Q: What is the starting design, and how does it sit on its target, a DUF6795 domain-containing protein from Microbulbifer?

Target sequence: MQKKHKFKLFLISFLLIAISPGGTNAMASFNPFKACTFSEMKIKLTLNGEPVSGAKITRSIQWQKEWIDTFTSDEDGIAVLPAKFSNSLTQVLPVEFVVSQAIDVSYENKNYEVWVYAKRSPGENSEMGKPLNLTCELTDETRLEEIFDSALLTSCQFN

Starting 64-residue minibinder: NEAMKKLESERPQAVAAFQYNYNKEKEALKAKGDKEGIKAARKKVIKQIKEKKAEYDKEIAKLQ

A: All structures and outcomes here are computed predictions, plausible but unconfirmed by measurement. The binder's first helix lies across the target's strands and adjoining loops. Binder P12 rests against target A102, while V15 and Q19 cover target V116. Farther along, binder Y20 meets target E96 and V98, and N23 meets target S150 and A151. The second helix brings R42 and I46 against target L144.

Q: What does K to I at position 53, in the binder's second helix, do?

A: Predicted affinity falls sharply. Lysine forms a salt bridge with target E113, which isoleucine cannot do, and the mutant has no reliable placement. Whether the lost charge or the new branched side chain is responsible is unclear. The starting design remains the parent, the best design so far, on which each mutant is built.

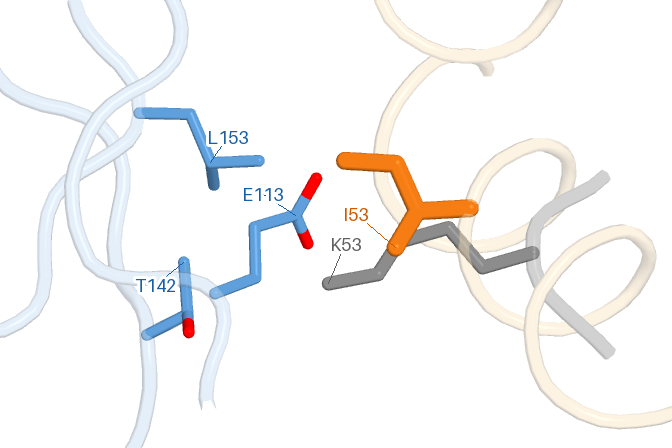
K to I at position 53 near target E113, T142 and L153, with the old side chain gray, the new one orange and target residues blue. Only one of the repeated predictions is pictured each time, with dashes for its possible hydrogen bonds; the discussion ignores those that don't recur across predictions.

Q: And Q to R at position 19, in the first helix?

A: That is a large predicted loss. Glutamine lies against target V116 and A151 and hydrogen-bonds to their backbone. No dependable complex emerges with arginine, which may be too long and too charged for this spot.

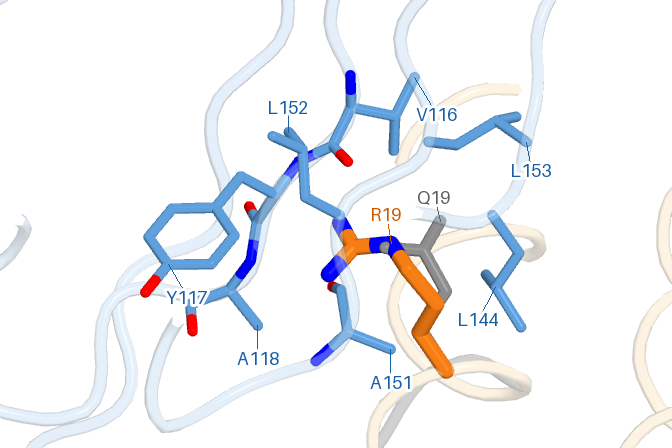
Q to R at position 19, laid onto the parent's pose, near target V116 and A151.

Q: What about R to E at position 11, Q to A at 13, Y to R at 22 and R to A at 42?

A: The mutant scores far below the parent, and its position is uncertain. In the parent, R11 pairs with target E113, Q13 hydrogen-bonds to target Q62, and Y22 and R42 hold target L144 and E146. Glutamate could repel E113, and alanine cannot replace a salt bridge, but no single substitution can be blamed.

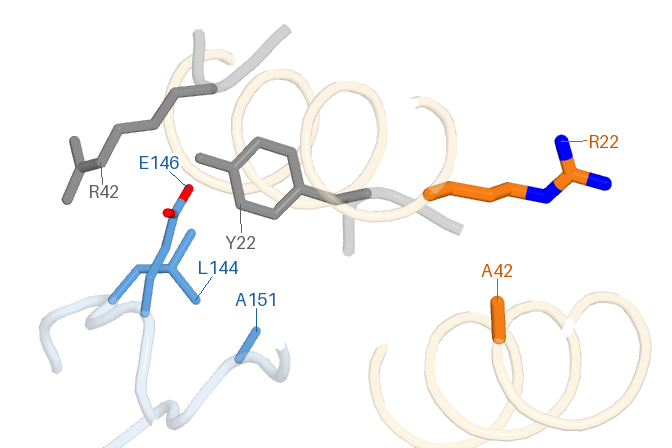
Y to R at position 22 and R to A at 42, near target L144, E146 and A151.

Q: How about S to Y at position 9, Y to N at 20, N to T at 23 and I to W at 49?

A: The predicted effect is strongly negative, with no clear binding arrangement. Binder S9, Y20 and N23 originally hydrogen-bond to target E66, E96 and S150, respectively, while I49 only grazes target L144 and L153. Disturbed hydrogen bonds or crowding by tryptophan could contribute.

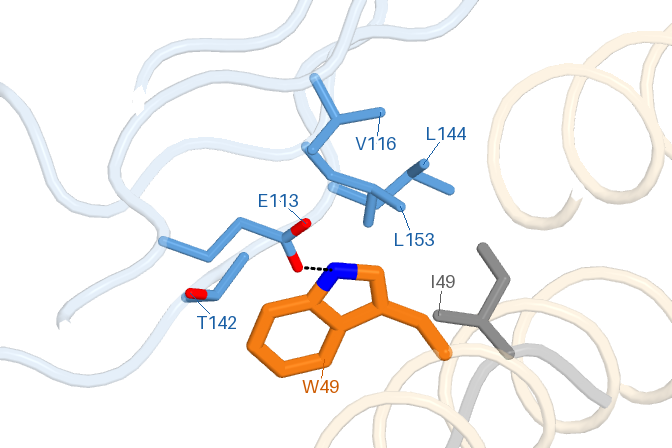
I to W at position 49, near target V116, L144 and L153.

Q: What happens with Q to F at position 19?

A: It is expected to reduce affinity greatly, and the binder cannot be placed with confidence. Phenylalanine could complement the nonpolar target V116 and A151, but its rigid ring may not fit the space glutamine occupies.

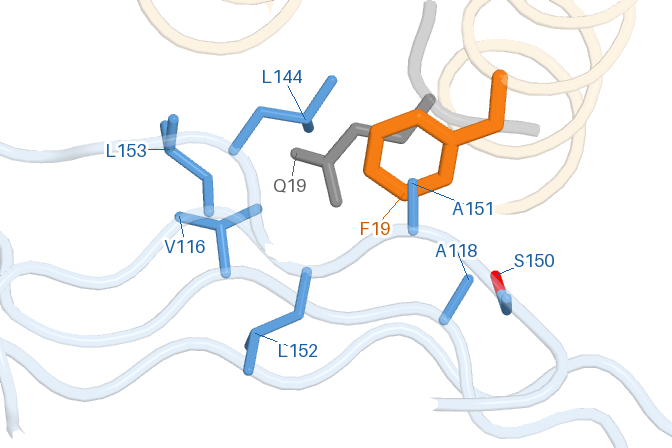
Q to F at position 19, near target V116, A118 and A151.

Q: And R to Y at position 11, P to D at 12, Q to E at 13 and K to R at 24?

A: Predicted affinity falls steeply, leaving no trustworthy pose. Binder R11 can no longer form its salt bridge to target E113, and acids replace the residues touching target A102 and Q62. Added negative charge plausibly suits this acidic region poorly. The effect at position 24, originally paired with target E96, cannot be separated out.

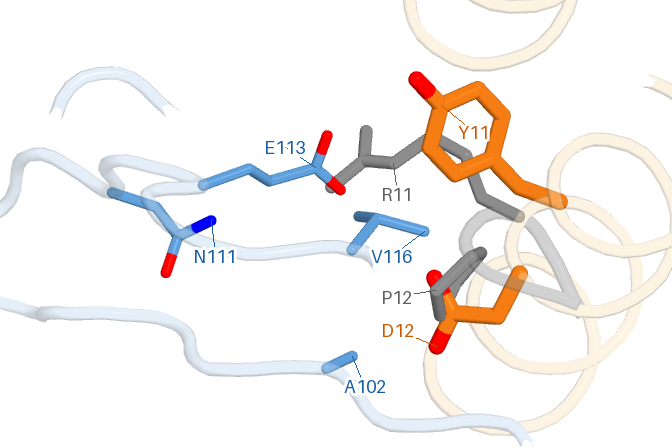
P to D at position 12 and R to Y at 11, laid onto the parent's pose, near target A102 and E113.

Q: What does P to I at position 12 do alone?

A: It scores far below the parent. Proline sits against target A102, whereas the mutant has no settled position. Isoleucine branches close to the backbone and may fit awkwardly against the strand, though the contacts do not establish that.

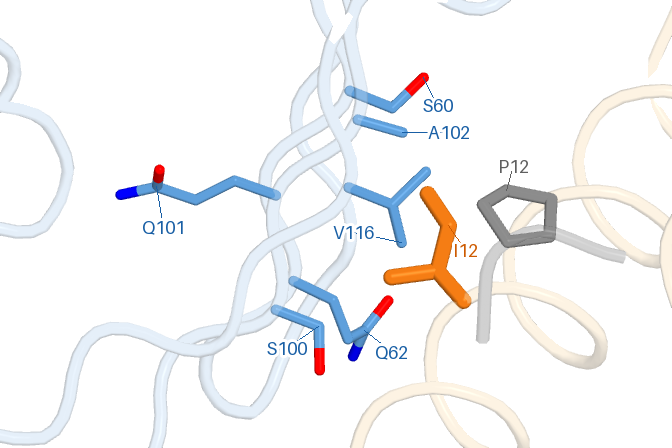
P to I at position 12, near target S60, Q62 and A102.

Q: And Y to K at position 22?

A: A large predicted loss follows, with no dependable pose. Tyrosine lies against target L144, E146 and A151 and hydrogen-bonds to E146. Lysine offers that glutamate a complementary charge, but probably cannot replace the ring's broad surface.

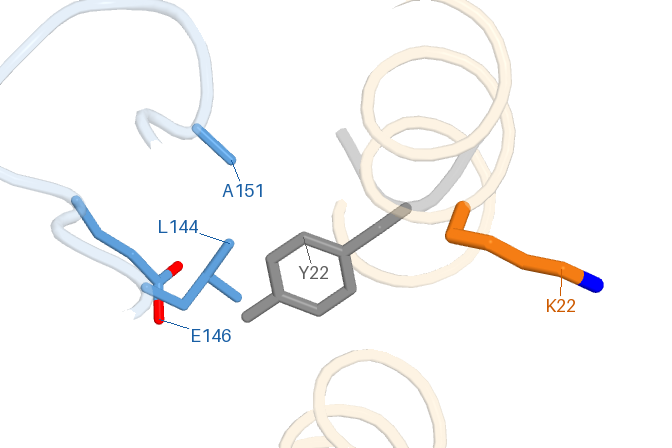
Y to K at position 22, laid onto the parent's pose, near target L144, E146 and A151.

Q: What about R to P at position 11, V to A at 15, Y to I at 20 and N to W at 23?

A: The predicted effect is strongly negative, and the binder shifts. Its W23 reaches target F148, D149 and S150, and I20 touches target V98 and R120. However, P11 loses target E113, A15 gives up target V116, and contacts with target E66, A102 and Q62 disappear. New packing, including some from the second helix, apparently cannot compensate. Proline may also distort the first helix.

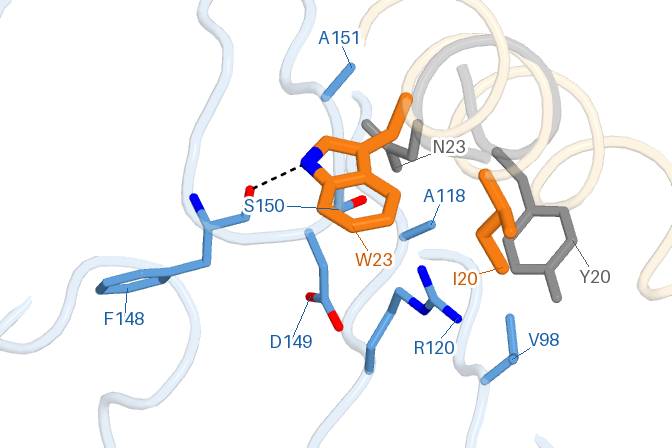
N to W at position 23 and Y to I at 20, near target V98, R120, F148 and S150.

Q: And R to P at position 11, Y to P at 20, N to D at 23 and K to R at 24?

A: This mutant also scores far below the parent and lacks a reliable placement. It removes the R11 salt bridge to target E113 and the Y20 hydrogen bond to target E96. Proline has no backbone amide hydrogen, so the new prolines may weaken the helix, obscuring whatever the other substitutions do.

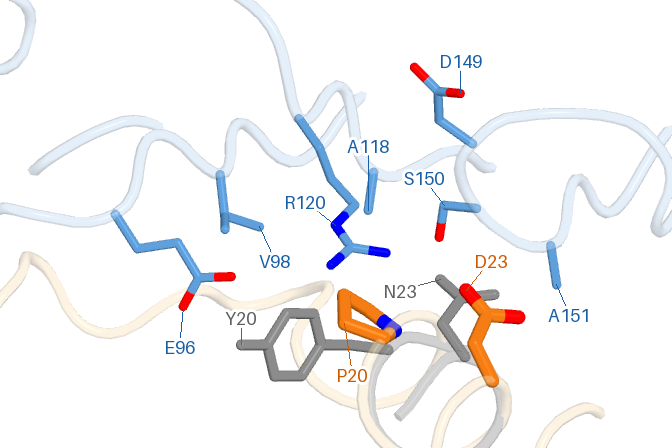
N to D at position 23 and Y to P at 20, near target E96, V98, R120 and S150.

Q: What comes of P to E at position 12, A to G at 16, Y to I at 22 and N to A at 23?

A: Together they are expected to reduce affinity severely, and the geometry is unresolved. The binder loses the ring against target L144 and E146 and the polar side chain at target S150. Glycine, replacing an alanine that brushes target S100 and V116, may also loosen the helix.

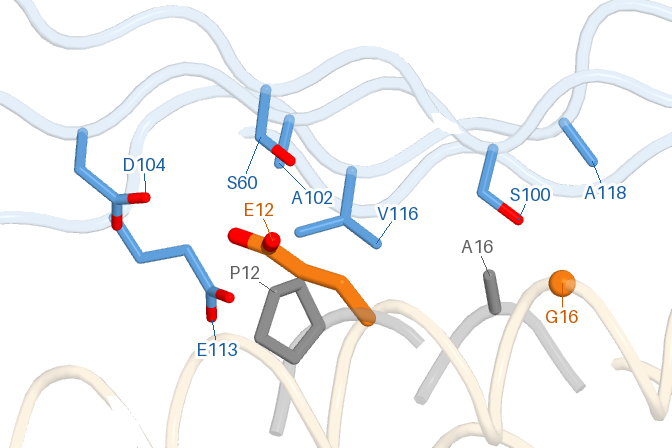
P to E at position 12 and A to G at 16, near target S100, A102 and V116.

Q: What about N to D at position 23 by itself?

A: Predicted affinity rises, and this mutant becomes the parent. Aspartate stays against target S150 and keeps the hydrogen bond to the backbone of target A151, though the bond to S150 goes. Binder Y20 gains contact with target R120, while R11 loses its packing against target E113. A negative charge near R120 may explain the gain, which was invisible when this substitution came with the prolines.

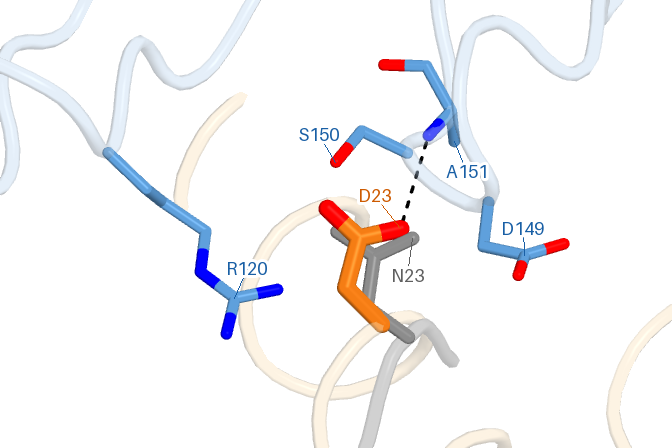
N to D at position 23, near target R120, S150 and A151.

Q: And Q to L at position 19?

A: This is a predicted gain, carried forward alongside D23. Leucine keeps the contact with target V116 while giving up glutamine's hydrogen bonds to the target backbone. Given the losses with arginine and phenylalanine, the site seems to prefer a nonpolar side chain of moderate size.

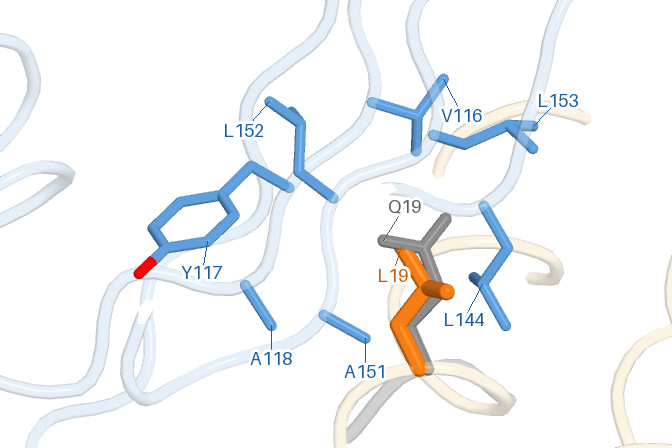
Q to L at position 19, near target V116, A118 and A151.

Q: How about P to W at position 12, Y to H at 20, E to D at 27 and K to Q at 53?

A: The mutant scores above the parent and replaces it. Binder W12 spreads over target S60, I61, Q62, S100, Q101 and A102 and hydrogen-bonds to target E66. H20 keeps the hydrogen bond to target E96 and touches target V98, A118 and R120, while D27 preserves the salt bridge to R120.

Q53 makes no lasting contact, so its salt bridge is dispensable here, where binder R11 pairs with target E113. Binder E8 comes close to the like-charged target D104 and E113. Tryptophan's broad coverage is a tempting explanation for the gain, but no mutant isolates it.

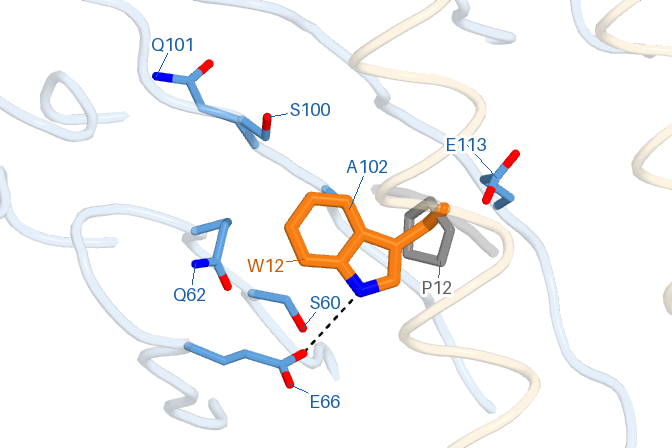
P to W at position 12, near target S60, Q62, E66 and A102.

Q: What about R to Y at position 11, W to Q at 12, V to G at 15 and D to V at 23?

A: Predicted affinity falls heavily, and no clear pose remains. The tryptophan covering the strands, the valine against target V116 and the charges near target E113 and R120 all go at once, probably leaving too little to anchor the helix.

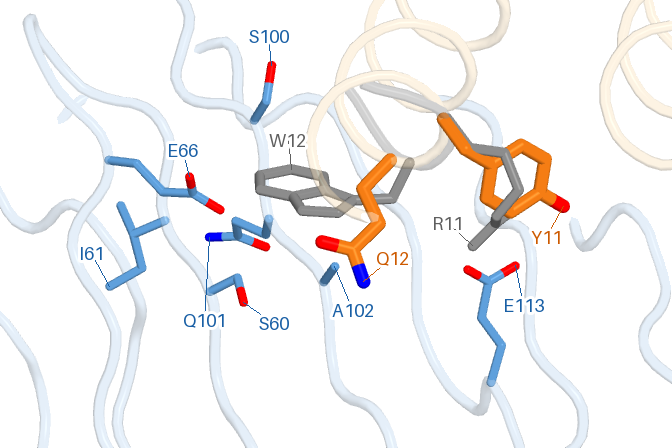
W to Q at position 12 and R to Y at 11, laid onto the parent's pose, near target S60, E66, A102 and E113.

Q: And R to M at position 11 alone?

A: Predicted affinity is essentially unchanged, so the parent keeps R11. Methionine rests against target E113 in place of the salt bridge, suggesting that a long, flexible side chain can serve without a charge.

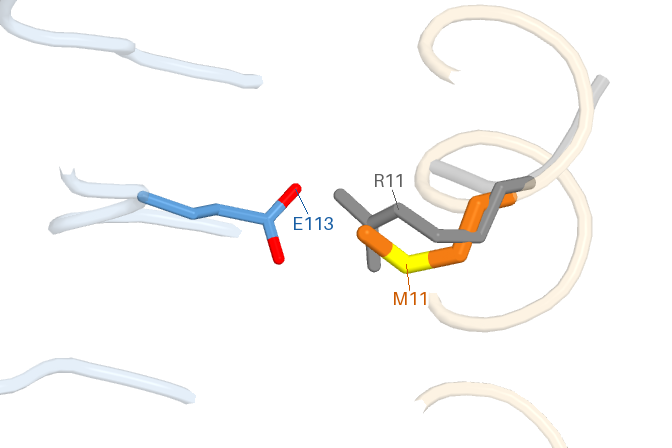
R to M at position 11, beside target E113.

Q: What do S to N at position 9, Q to M at 13, L to F at 19 and D to L at 23 do?

A: They bring a large predicted loss and an uncertain placement. The parent's residues meet target E66, Q62, V116 and S150, respectively. Phenylalanine at 19 is a suspect, given its earlier result alone, and leucine at 23 cannot reproduce aspartate's hydrogen bond to the backbone of target A151.

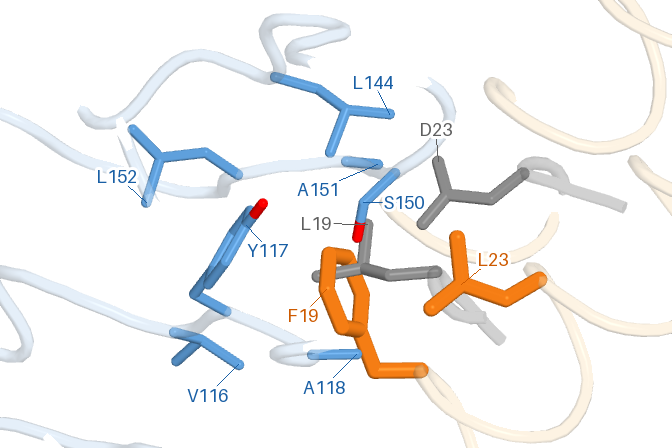
L to F at position 19 and D to L at 23, near target V116, S150 and A151.

Q: And W to K at position 12, D to I at 23, K to N at 26 and R to I at 42?

A: The predicted effect is strongly negative, with no reliable complex. Binder K26 and R42 form salt bridges with target E146 that neither replacement can make. Losing the ring over target A102 and the aspartate beside target R120 probably adds to the cost.

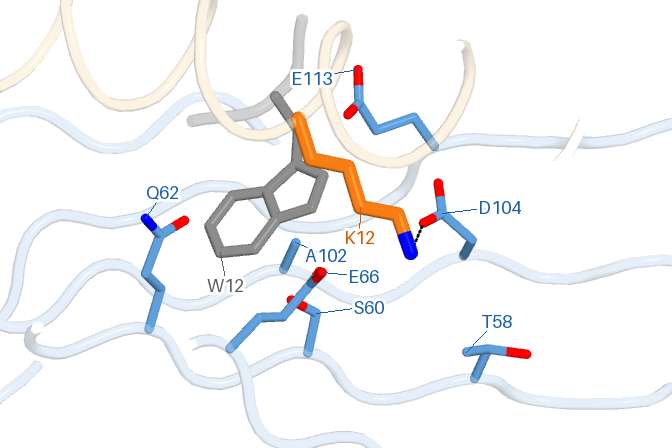
W to K at position 12, near target S60, Q62, E66 and A102.

Q: Which design is best overall?

A: It combines N to D at position 23, Q to L at 19, P to W at 12, Y to H at 20, E to D at 27 and K to Q at 53. It scores far above the start, and its interface is predicted with confidence.

Final sequence: NEAMKKLESERWQAVAAFLHNYDKEKDALKAKGDKEGIKAARKKVIKQIKEKQAEYDKEIAKLQ

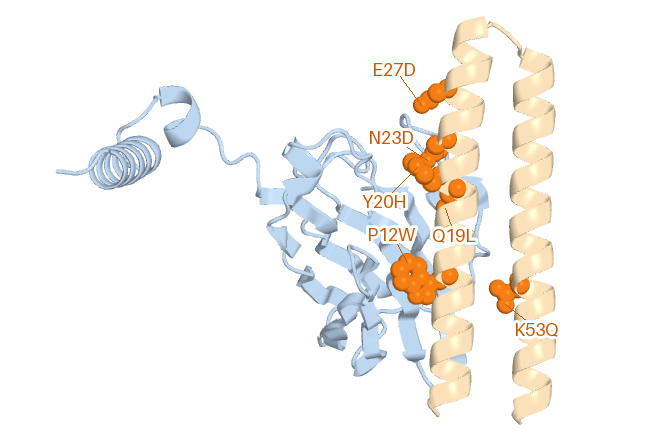
The whole final complex, with the target pale blue, the binder pale orange and side chains that differ from the start as orange spheres.

Q: What does this target want from a binder?

A: The predictions favor a helix with nonpolar contacts on the target's strands and polar contacts on its loops. The clearest evidence supports a medium-sized aliphatic residue, leucine, at binder position 19 against target V116, and a short acid, aspartate, at 23 beside target R120, S150 and A151. A broad tryptophan at 12, a hydrogen-bonding histidine at 20 and an aspartate at 27 are favored as part of a group.

The predictions also support keeping the binder's Y22 ring against target E146 and A151 and, less directly, V15 against target V116 and the positive K26 and R42 around E146. Position 11 tolerates methionine. They disfavor arginine or phenylalanine at 19, isoleucine at 12 or 53, lysine at 22, and combinations that add proline or glycine to the first helix or strip away several anchoring contacts at once.